Student: The target is the ribosome maturation factor RimP from Corynebacterium: MALPSEQTLHDIAAEIGTPWGIFPLRVKTTLAGAKSTVTVVVDSEKEPDIDAVGEFSTALSQEFDAREERGELDFGAGYNLEVTTPGIDEPLVKPYQWARNQGRLAAITLTDGTTETVRIGSMSPDGERLAVVYSQGPKGNKKAAKKIVNLRDIARAVVEIEFNGAPKNEAALSAEPFEE

The starting minibinder has 66 residues: MDEYLEITVTGELARRDLDYVLFLRTRPGVVFVFVRDGRFHVEHDPDVEVEVVFHDDGSVTVRVRV

Backbone model:
Amino acid sequence: MALPSEQTLHDIAAEIGTPWGIFPLRVKTTLAGAKSTVTVVVDSEKEPDIDAVGEFSTALSQEFDAREERGELDFGAGYNLEVTTPGIDEPLVKPYQWARNQGRLAAITLTDGTTETVRIGSMSPDGERLAVVYSQGPKGNKKAAKKIVNLRDIARAVVEIEFNGAPKNEAALSAEPFEE
Amino acid sequence: MDEYLEITVTGELARRDLDYVLFLRTRPGVVFVFVRDGRFHVEHDPDVEVEVVFHDDGSVTVRVRV
């Protein structure tokens, strides 16, 4: 039994999410035993609100059920719906993802293959450059500094877990408005 | 044959108080897993058979009879 296309389900989720500012990043369908699972990964430009995601999920489930009742979708023997926010390892790609994570550590891999850990600062108005905070200097006497990175030079970036909070000077530097 | 949906969520999310939400709708009902105030919370409809295990590493496993 073929499930509804992932694109069709994605378009429905995008429509339903508009009142909450919630949008799908991706939809995946899998067959698992007697039933199918539809997984919708969602995000929002601001950090997702737990209650909003719950309300969205209920509305989405109701819409899928209504369309199935009308014969517009066919899930065969039935389906489970999973709606989730991205995990910690979701790559930072779009400007909103960088902006929402301002002040957090990220592991970045540059297009030349080198990897470094930086603290995310502000984005340039055109969305092409990012201010980052990094440490420099000799072991035992490292100082926080800022630099500008072109987003096109970043091949991959993910947020890193920081257990003890940002040092005050790094937090202050990362919060500064973008200045070339 | 009984079928189960099993999900394990990493304790790193709870320790960091990162917003995380899993809404799981099954035929018996809804299971809702989220992080609030650095802790995992699991809520579910009364008719859903759910087993929850909180592990020593801070992760949580949710097992739902579907």

Where do they meet?

Tutor: The binder's second strand pairs with the backbone of target Leu81, Val83 and Thr85. On one side lies the target's helical stretch from Ile50 to Asp65, and farther along are loops bearing Ile88 and Ile161. Every structure and binding outcome here is computed, not measured.

Student: After F23K/R25W/V66L, does the binder bind more or less avidly?

Tutor: Far less, the prediction suggests, with no reliable pose. In the binder's pairing strand, Phe23 rests against target Ser57 and Val83, while Arg25 hydrogen-bonds to target Ser61 and forms a salt bridge with Asp65. Terminal Val66 only grazes the target. The three mutations' effects can't be separated.

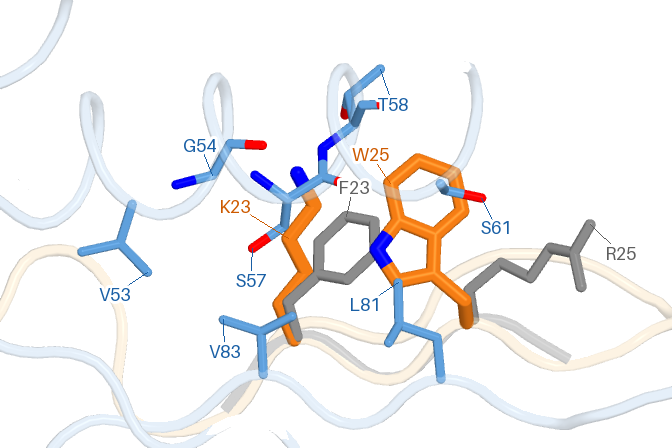
R25W/F23K overlaid on the earlier pose, with old side chains gray, new ones orange, and target residues including Ser57, Ser61 and Val83 blue. Here and below, any dashes link polar atoms that lie close in one sampled model; the text goes by what most predictions agree on, which may be fewer bonds.

Student: What would you expect from R25L alone?

Tutor: Expect much weaker binding, again without a dependable pose. Leucine can supply neither the hydrogen bond nor the salt bridge, so those links probably matter.

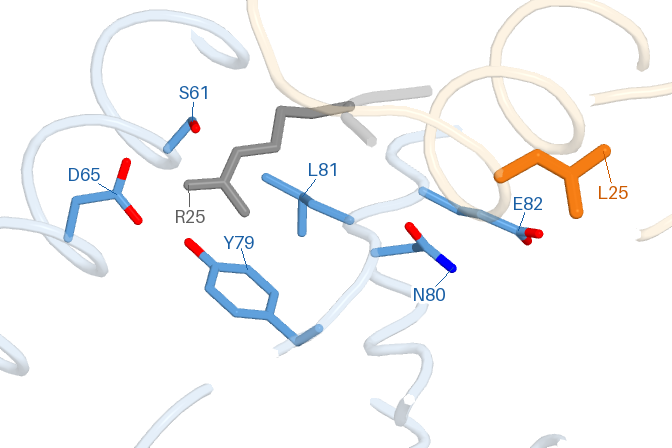
R25L overlaid on the earlier pose, near target Ser61, Asp65 and Leu81.

Student: Is Y20K a neutral change?

Tutor: Yes, it's predicted to be about neutral. At the start of the pairing strand, lysine keeps tyrosine's hydrogen bond to target Thr84 and adds one to the Thr85 backbone, to no evident benefit. The starting design remains the baseline.

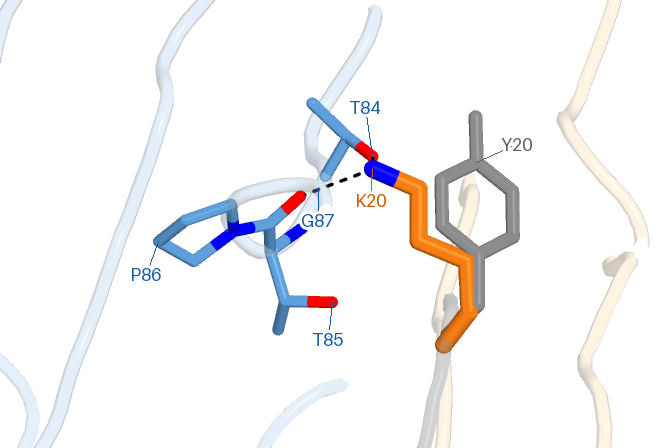
Y20K beside target Thr84 and Thr85.

Student: Does F23W damage the interface?

Tutor: No, it's predicted to benefit binding. Tryptophan keeps the backbone pairing and the contacts with target Ser57 and Val83, and also reaches Thr58, Ser61 and Leu81. Its larger ring seems to fill the space between the target's helix and strand better. This becomes the baseline.

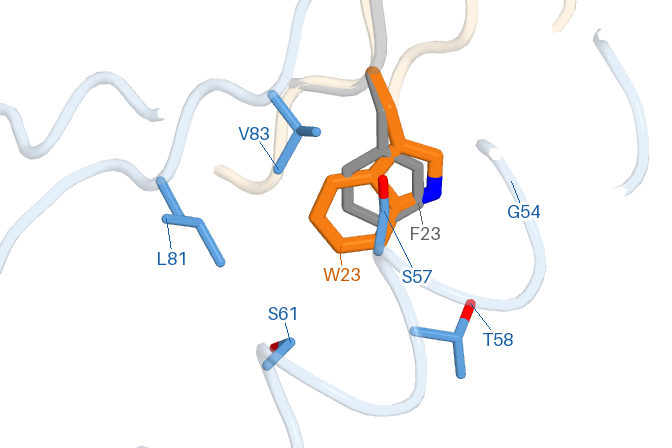
F23W among target Ser57, Thr58, Ser61, Leu81 and Val83.

Student: Is binding more or less avid after Y20V/L22A/R25D?

Tutor: Less, by the prediction. Along the pairing strand, Val20 loses the hydrogen bond to target Thr84, and Ala22 gives up leucine's contact with Glu82. Asp25 still pairs with the target's Leu81 backbone but loses Ser61 and Asp65, whose charge it now shares. Any of these could contribute.

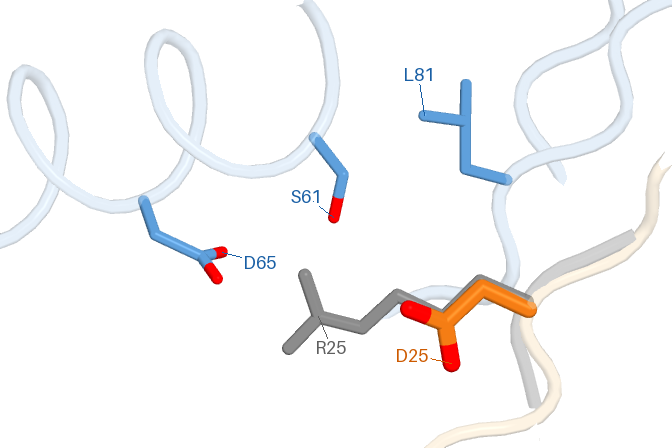
R25D near target Ser61, Asp65 and Leu81.

Student: What should I expect from F34Y?

Tutor: Weaker binding, probably. Either ring, on the binder's third strand, lies against target Ile50. Binder Trp23 loses touch with target Ser61, but the contacts offer no clear explanation.

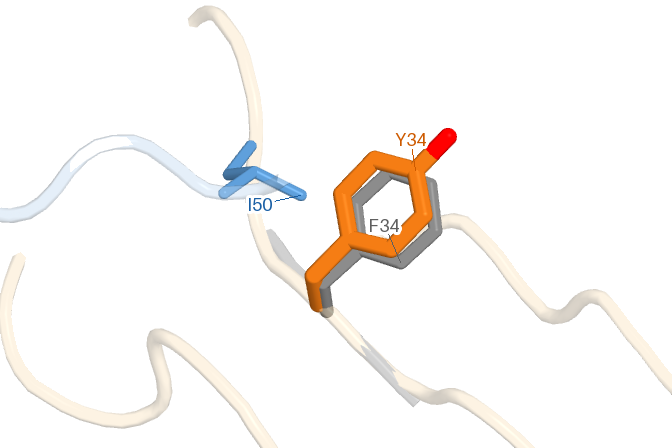
F34Y beside target Ile50.

Student: Is D17Y/V66K neutral?

Tutor: No, it's predicted to be very detrimental, leaving no trustworthy pose. Binder Asp17, in a loop, has no lasting target contact, and Val66 only brushes target Lys35 and Asn80. Those contacts don't account for the loss.

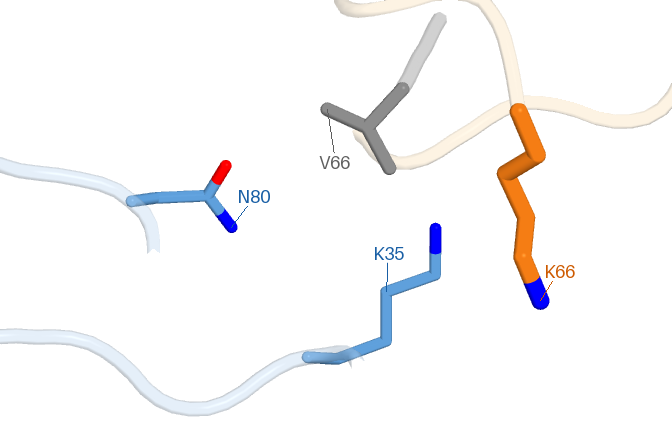
V66K overlaid on the earlier pose, near target Lys35 and Asn80.

Student: Does D17L by itself damage the interface?

Tutor: Yes, binding likely suffers badly, and the pose is again uncertain. Both candidates replacing Asp17 fare poorly, so it may support the binder's own loop, though that is an inference.

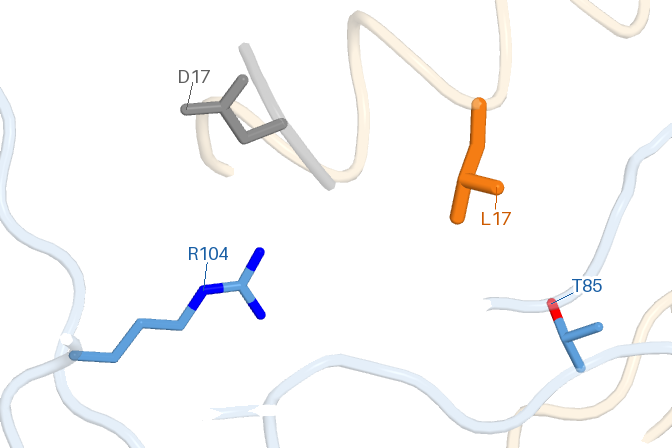
D17L overlaid on the earlier pose, with target Thr85 and Arg104.

Student: After V21A, is binding more or less avid?

Tutor: More avid, the prediction says. Alanine gives up valine's contact with target Ile50 and a hydrogen bond to Thr84, but still touches Val53 and pairs with Thr85. Binder Glu12 also gains contact with target Ile88. Perhaps a smaller side chain lets the strand settle better. V21A joins the baseline.

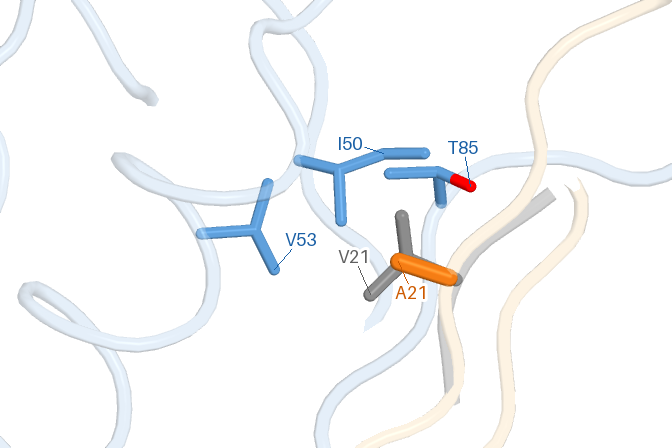
V21A near target Ile50, Val53 and Thr85.

Student: What would you expect from T26D/R36K?

Tutor: Expect far weaker binding, with no convincing pose. Binder Thr26 merely skims target Asn80, whereas Arg36, on the third strand, lies against target Ile50 and forms a salt bridge with Asp51. Lysine keeps the charge with less reach, but Asp26 could equally be responsible.

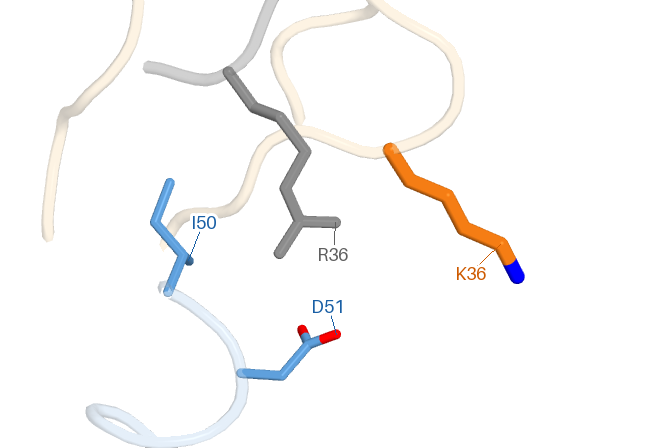
R36K overlaid on the earlier pose, near target Ile50 and Asp51.

Student: Is W23Y/T26V a neutral change?

Tutor: No, it's predicted to be strongly detrimental. Tyr23 hydrogen-bonds to target Thr58 but no longer covers Ser61 or Leu81, and binder Arg25 loses its bond to Ser61. Val26, like threonine, hardly reaches target Asn80. The smaller ring is a plausible cause, though it isn't isolated.

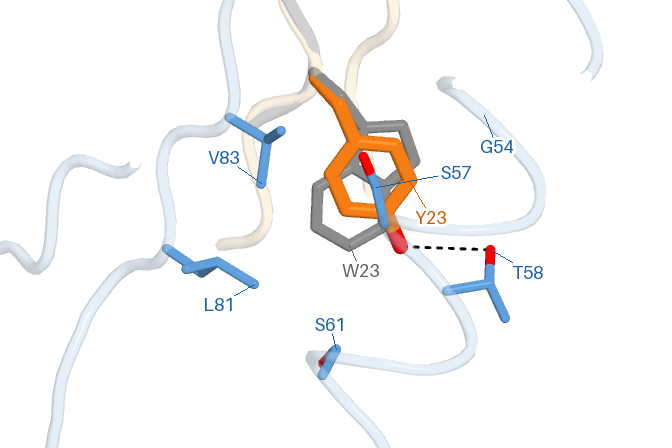
W23Y among target Ser57, Thr58, Ser61, Leu81 and Val83.

Student: Does R25L damage the interface on this baseline?

Tutor: Yes, predicted binding drops sharply and no reliable pose emerges. Trp23 and Ala21 apparently can't compensate for losing arginine's links to target Ser61 and Asp65.

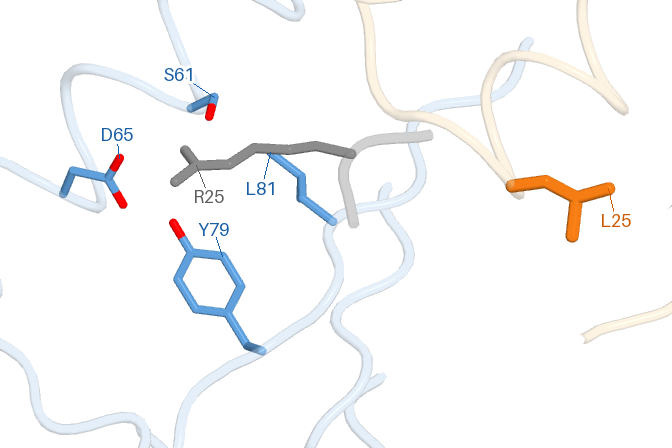
R25L overlaid on the earlier pose, with target Ser61, Asp65 and Tyr79.

Student: Does E12A make binding more or less avid?

Tutor: Much less, the prediction suggests, with the pose unresolved. Glu12, in the binder's helix, lies against target Ile88 and Ile161. Even a charged side chain can pack through its carbon stem, and alanine is probably too short.

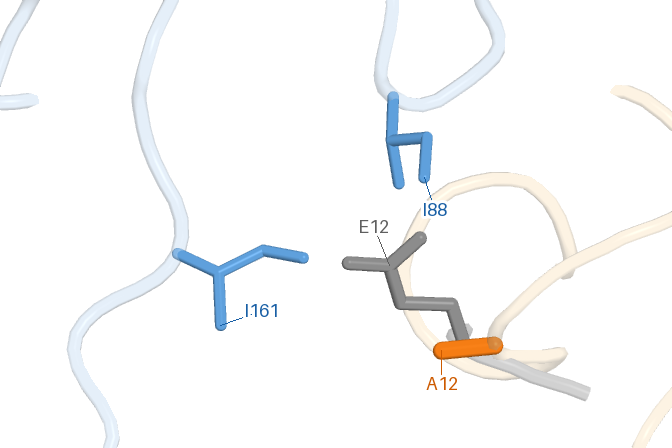
E12A overlaid on the earlier pose, near target Ile88 and Ile161.

Student: What would you expect on going back with W23F?

Tutor: Expect much weaker binding. Phenylalanine keeps the backbone pairing, but of tryptophan's packing partners on the target only Ser57 remains. Being aromatic doesn't seem enough here.

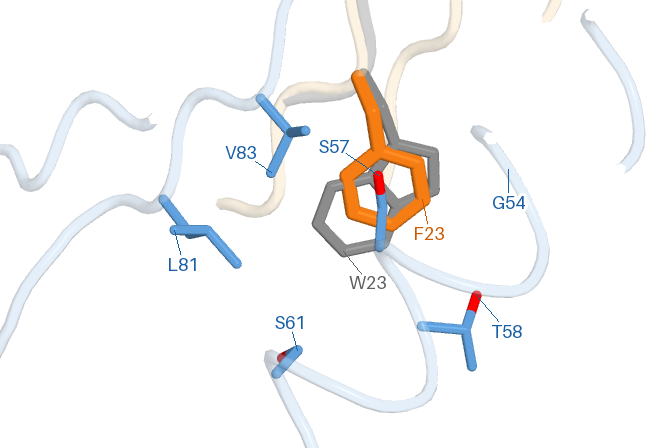
W23F near target Ser57, Thr58, Ser61, Leu81 and Val83.

Student: Is W23S neutral?

Tutor: No, the predicted loss is large. Serine hydrogen-bonds to target Ser57 but gives up the ring's packing, and binder Arg25 loses both Ser61 and Asp65. Tryptophan may therefore also help position that arginine.

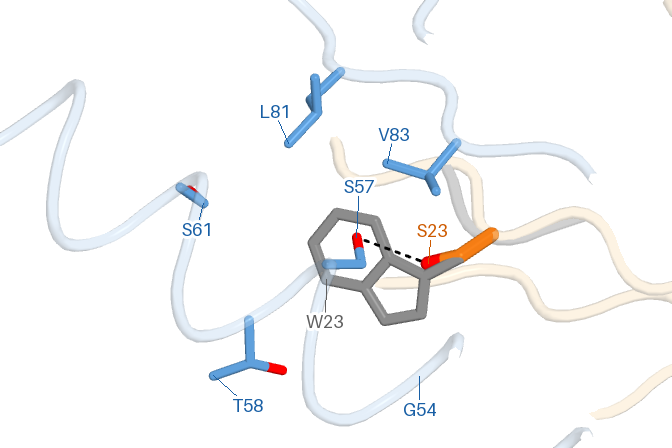
W23S near target Ser57, Ser61 and Val83.

Student: Does R16F/F34Y damage the interface?

Tutor: No, it likely benefits binding. Arg16, in the binder's helix, touches target Ile161 but sits near the similarly charged Arg104. Phenylalanine removes that likely repulsion and spreads across Ile161, Glu162 and Phe163, while Tyr34 stays against target Ile50. F34Y alone was unfavorable on an earlier baseline, which points toward Phe16, though it isn't tested alone. Both enter the baseline.

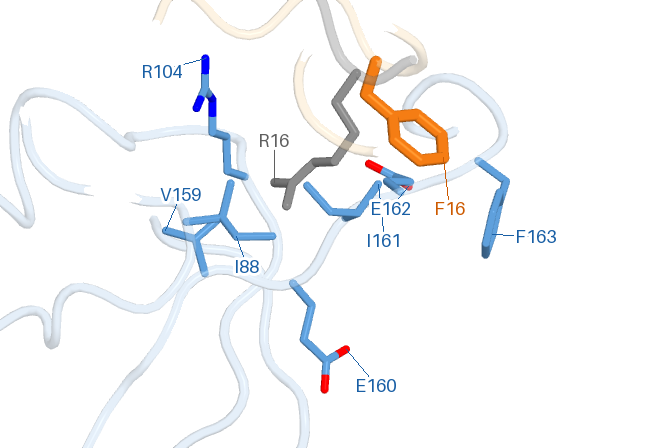
R16F near target Arg104, Ile161, Glu162 and Phe163.

Student: After L13Y/D19L/P28R, is binding more or less avid?

Tutor: More avid, according to the prediction. In the binder's helix, Tyr13 keeps leucine's contact with target Ile88 and adds a hydrogen bond to its backbone. Loop residue Leu19 trades aspartate's contact with target Ile50 for Glu47, Pro48 and Thr85, removing a negative charge near Glu47. Position 28, in another loop, makes no lasting target contact either way. All three carry forward, with no way to divide the credit.

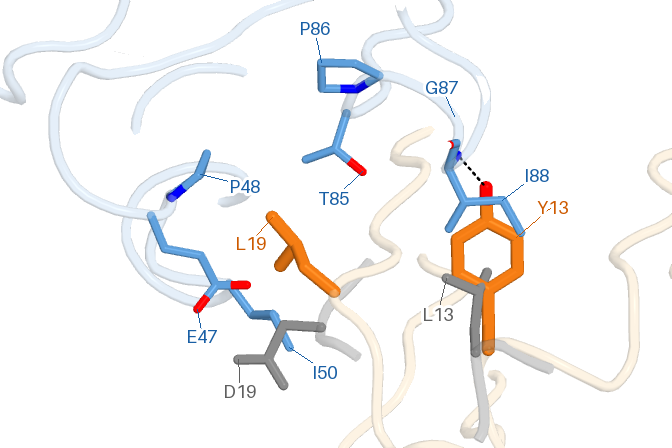
D19L/L13Y near target Glu47, Pro48, Thr85 and Ile88.

Student: Which design comes out best overall?

Tutor: That one, L13Y/R16F/D19L/V21A/F23W/P28R/F34Y, with a confidently modelled interface and far better predicted binding than the start: MDEYLEITVTGEYARFDLLYALWLRTRRGVVFVYVRDGRFHVEHDPDVEVEVVFHDDGSVTVRVRV

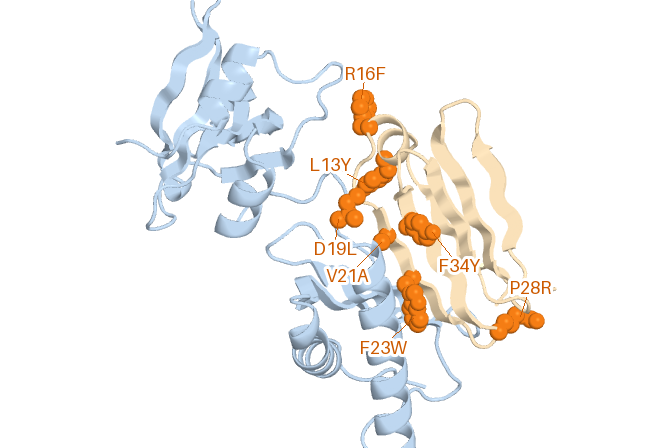
The final complex, with the target pale blue, the binder pale orange, and side chains that differ from the start as orange spheres.

Student: So what does this target want from a binder?

Tutor: The predictions favor a strand paired with target Leu81, Val83 and Thr85, carrying a small alanine at binder position 21, tryptophan at 23 to fill the space beside the target's helix, and arginine at 25 for target Ser61 and Asp65. They favor keeping Glu12 against target Ile88 and Ile161. With less certainty about each one, they also favor aromatics at binder positions 13 and 16, leucine at 19, and Arg36 facing target Asp51.

They disfavor shrinking binder residues 12 or 23, removing the positive charge at 25, and replacing Asp17 with a hydrophobic residue, even though it has no lasting contact with the target.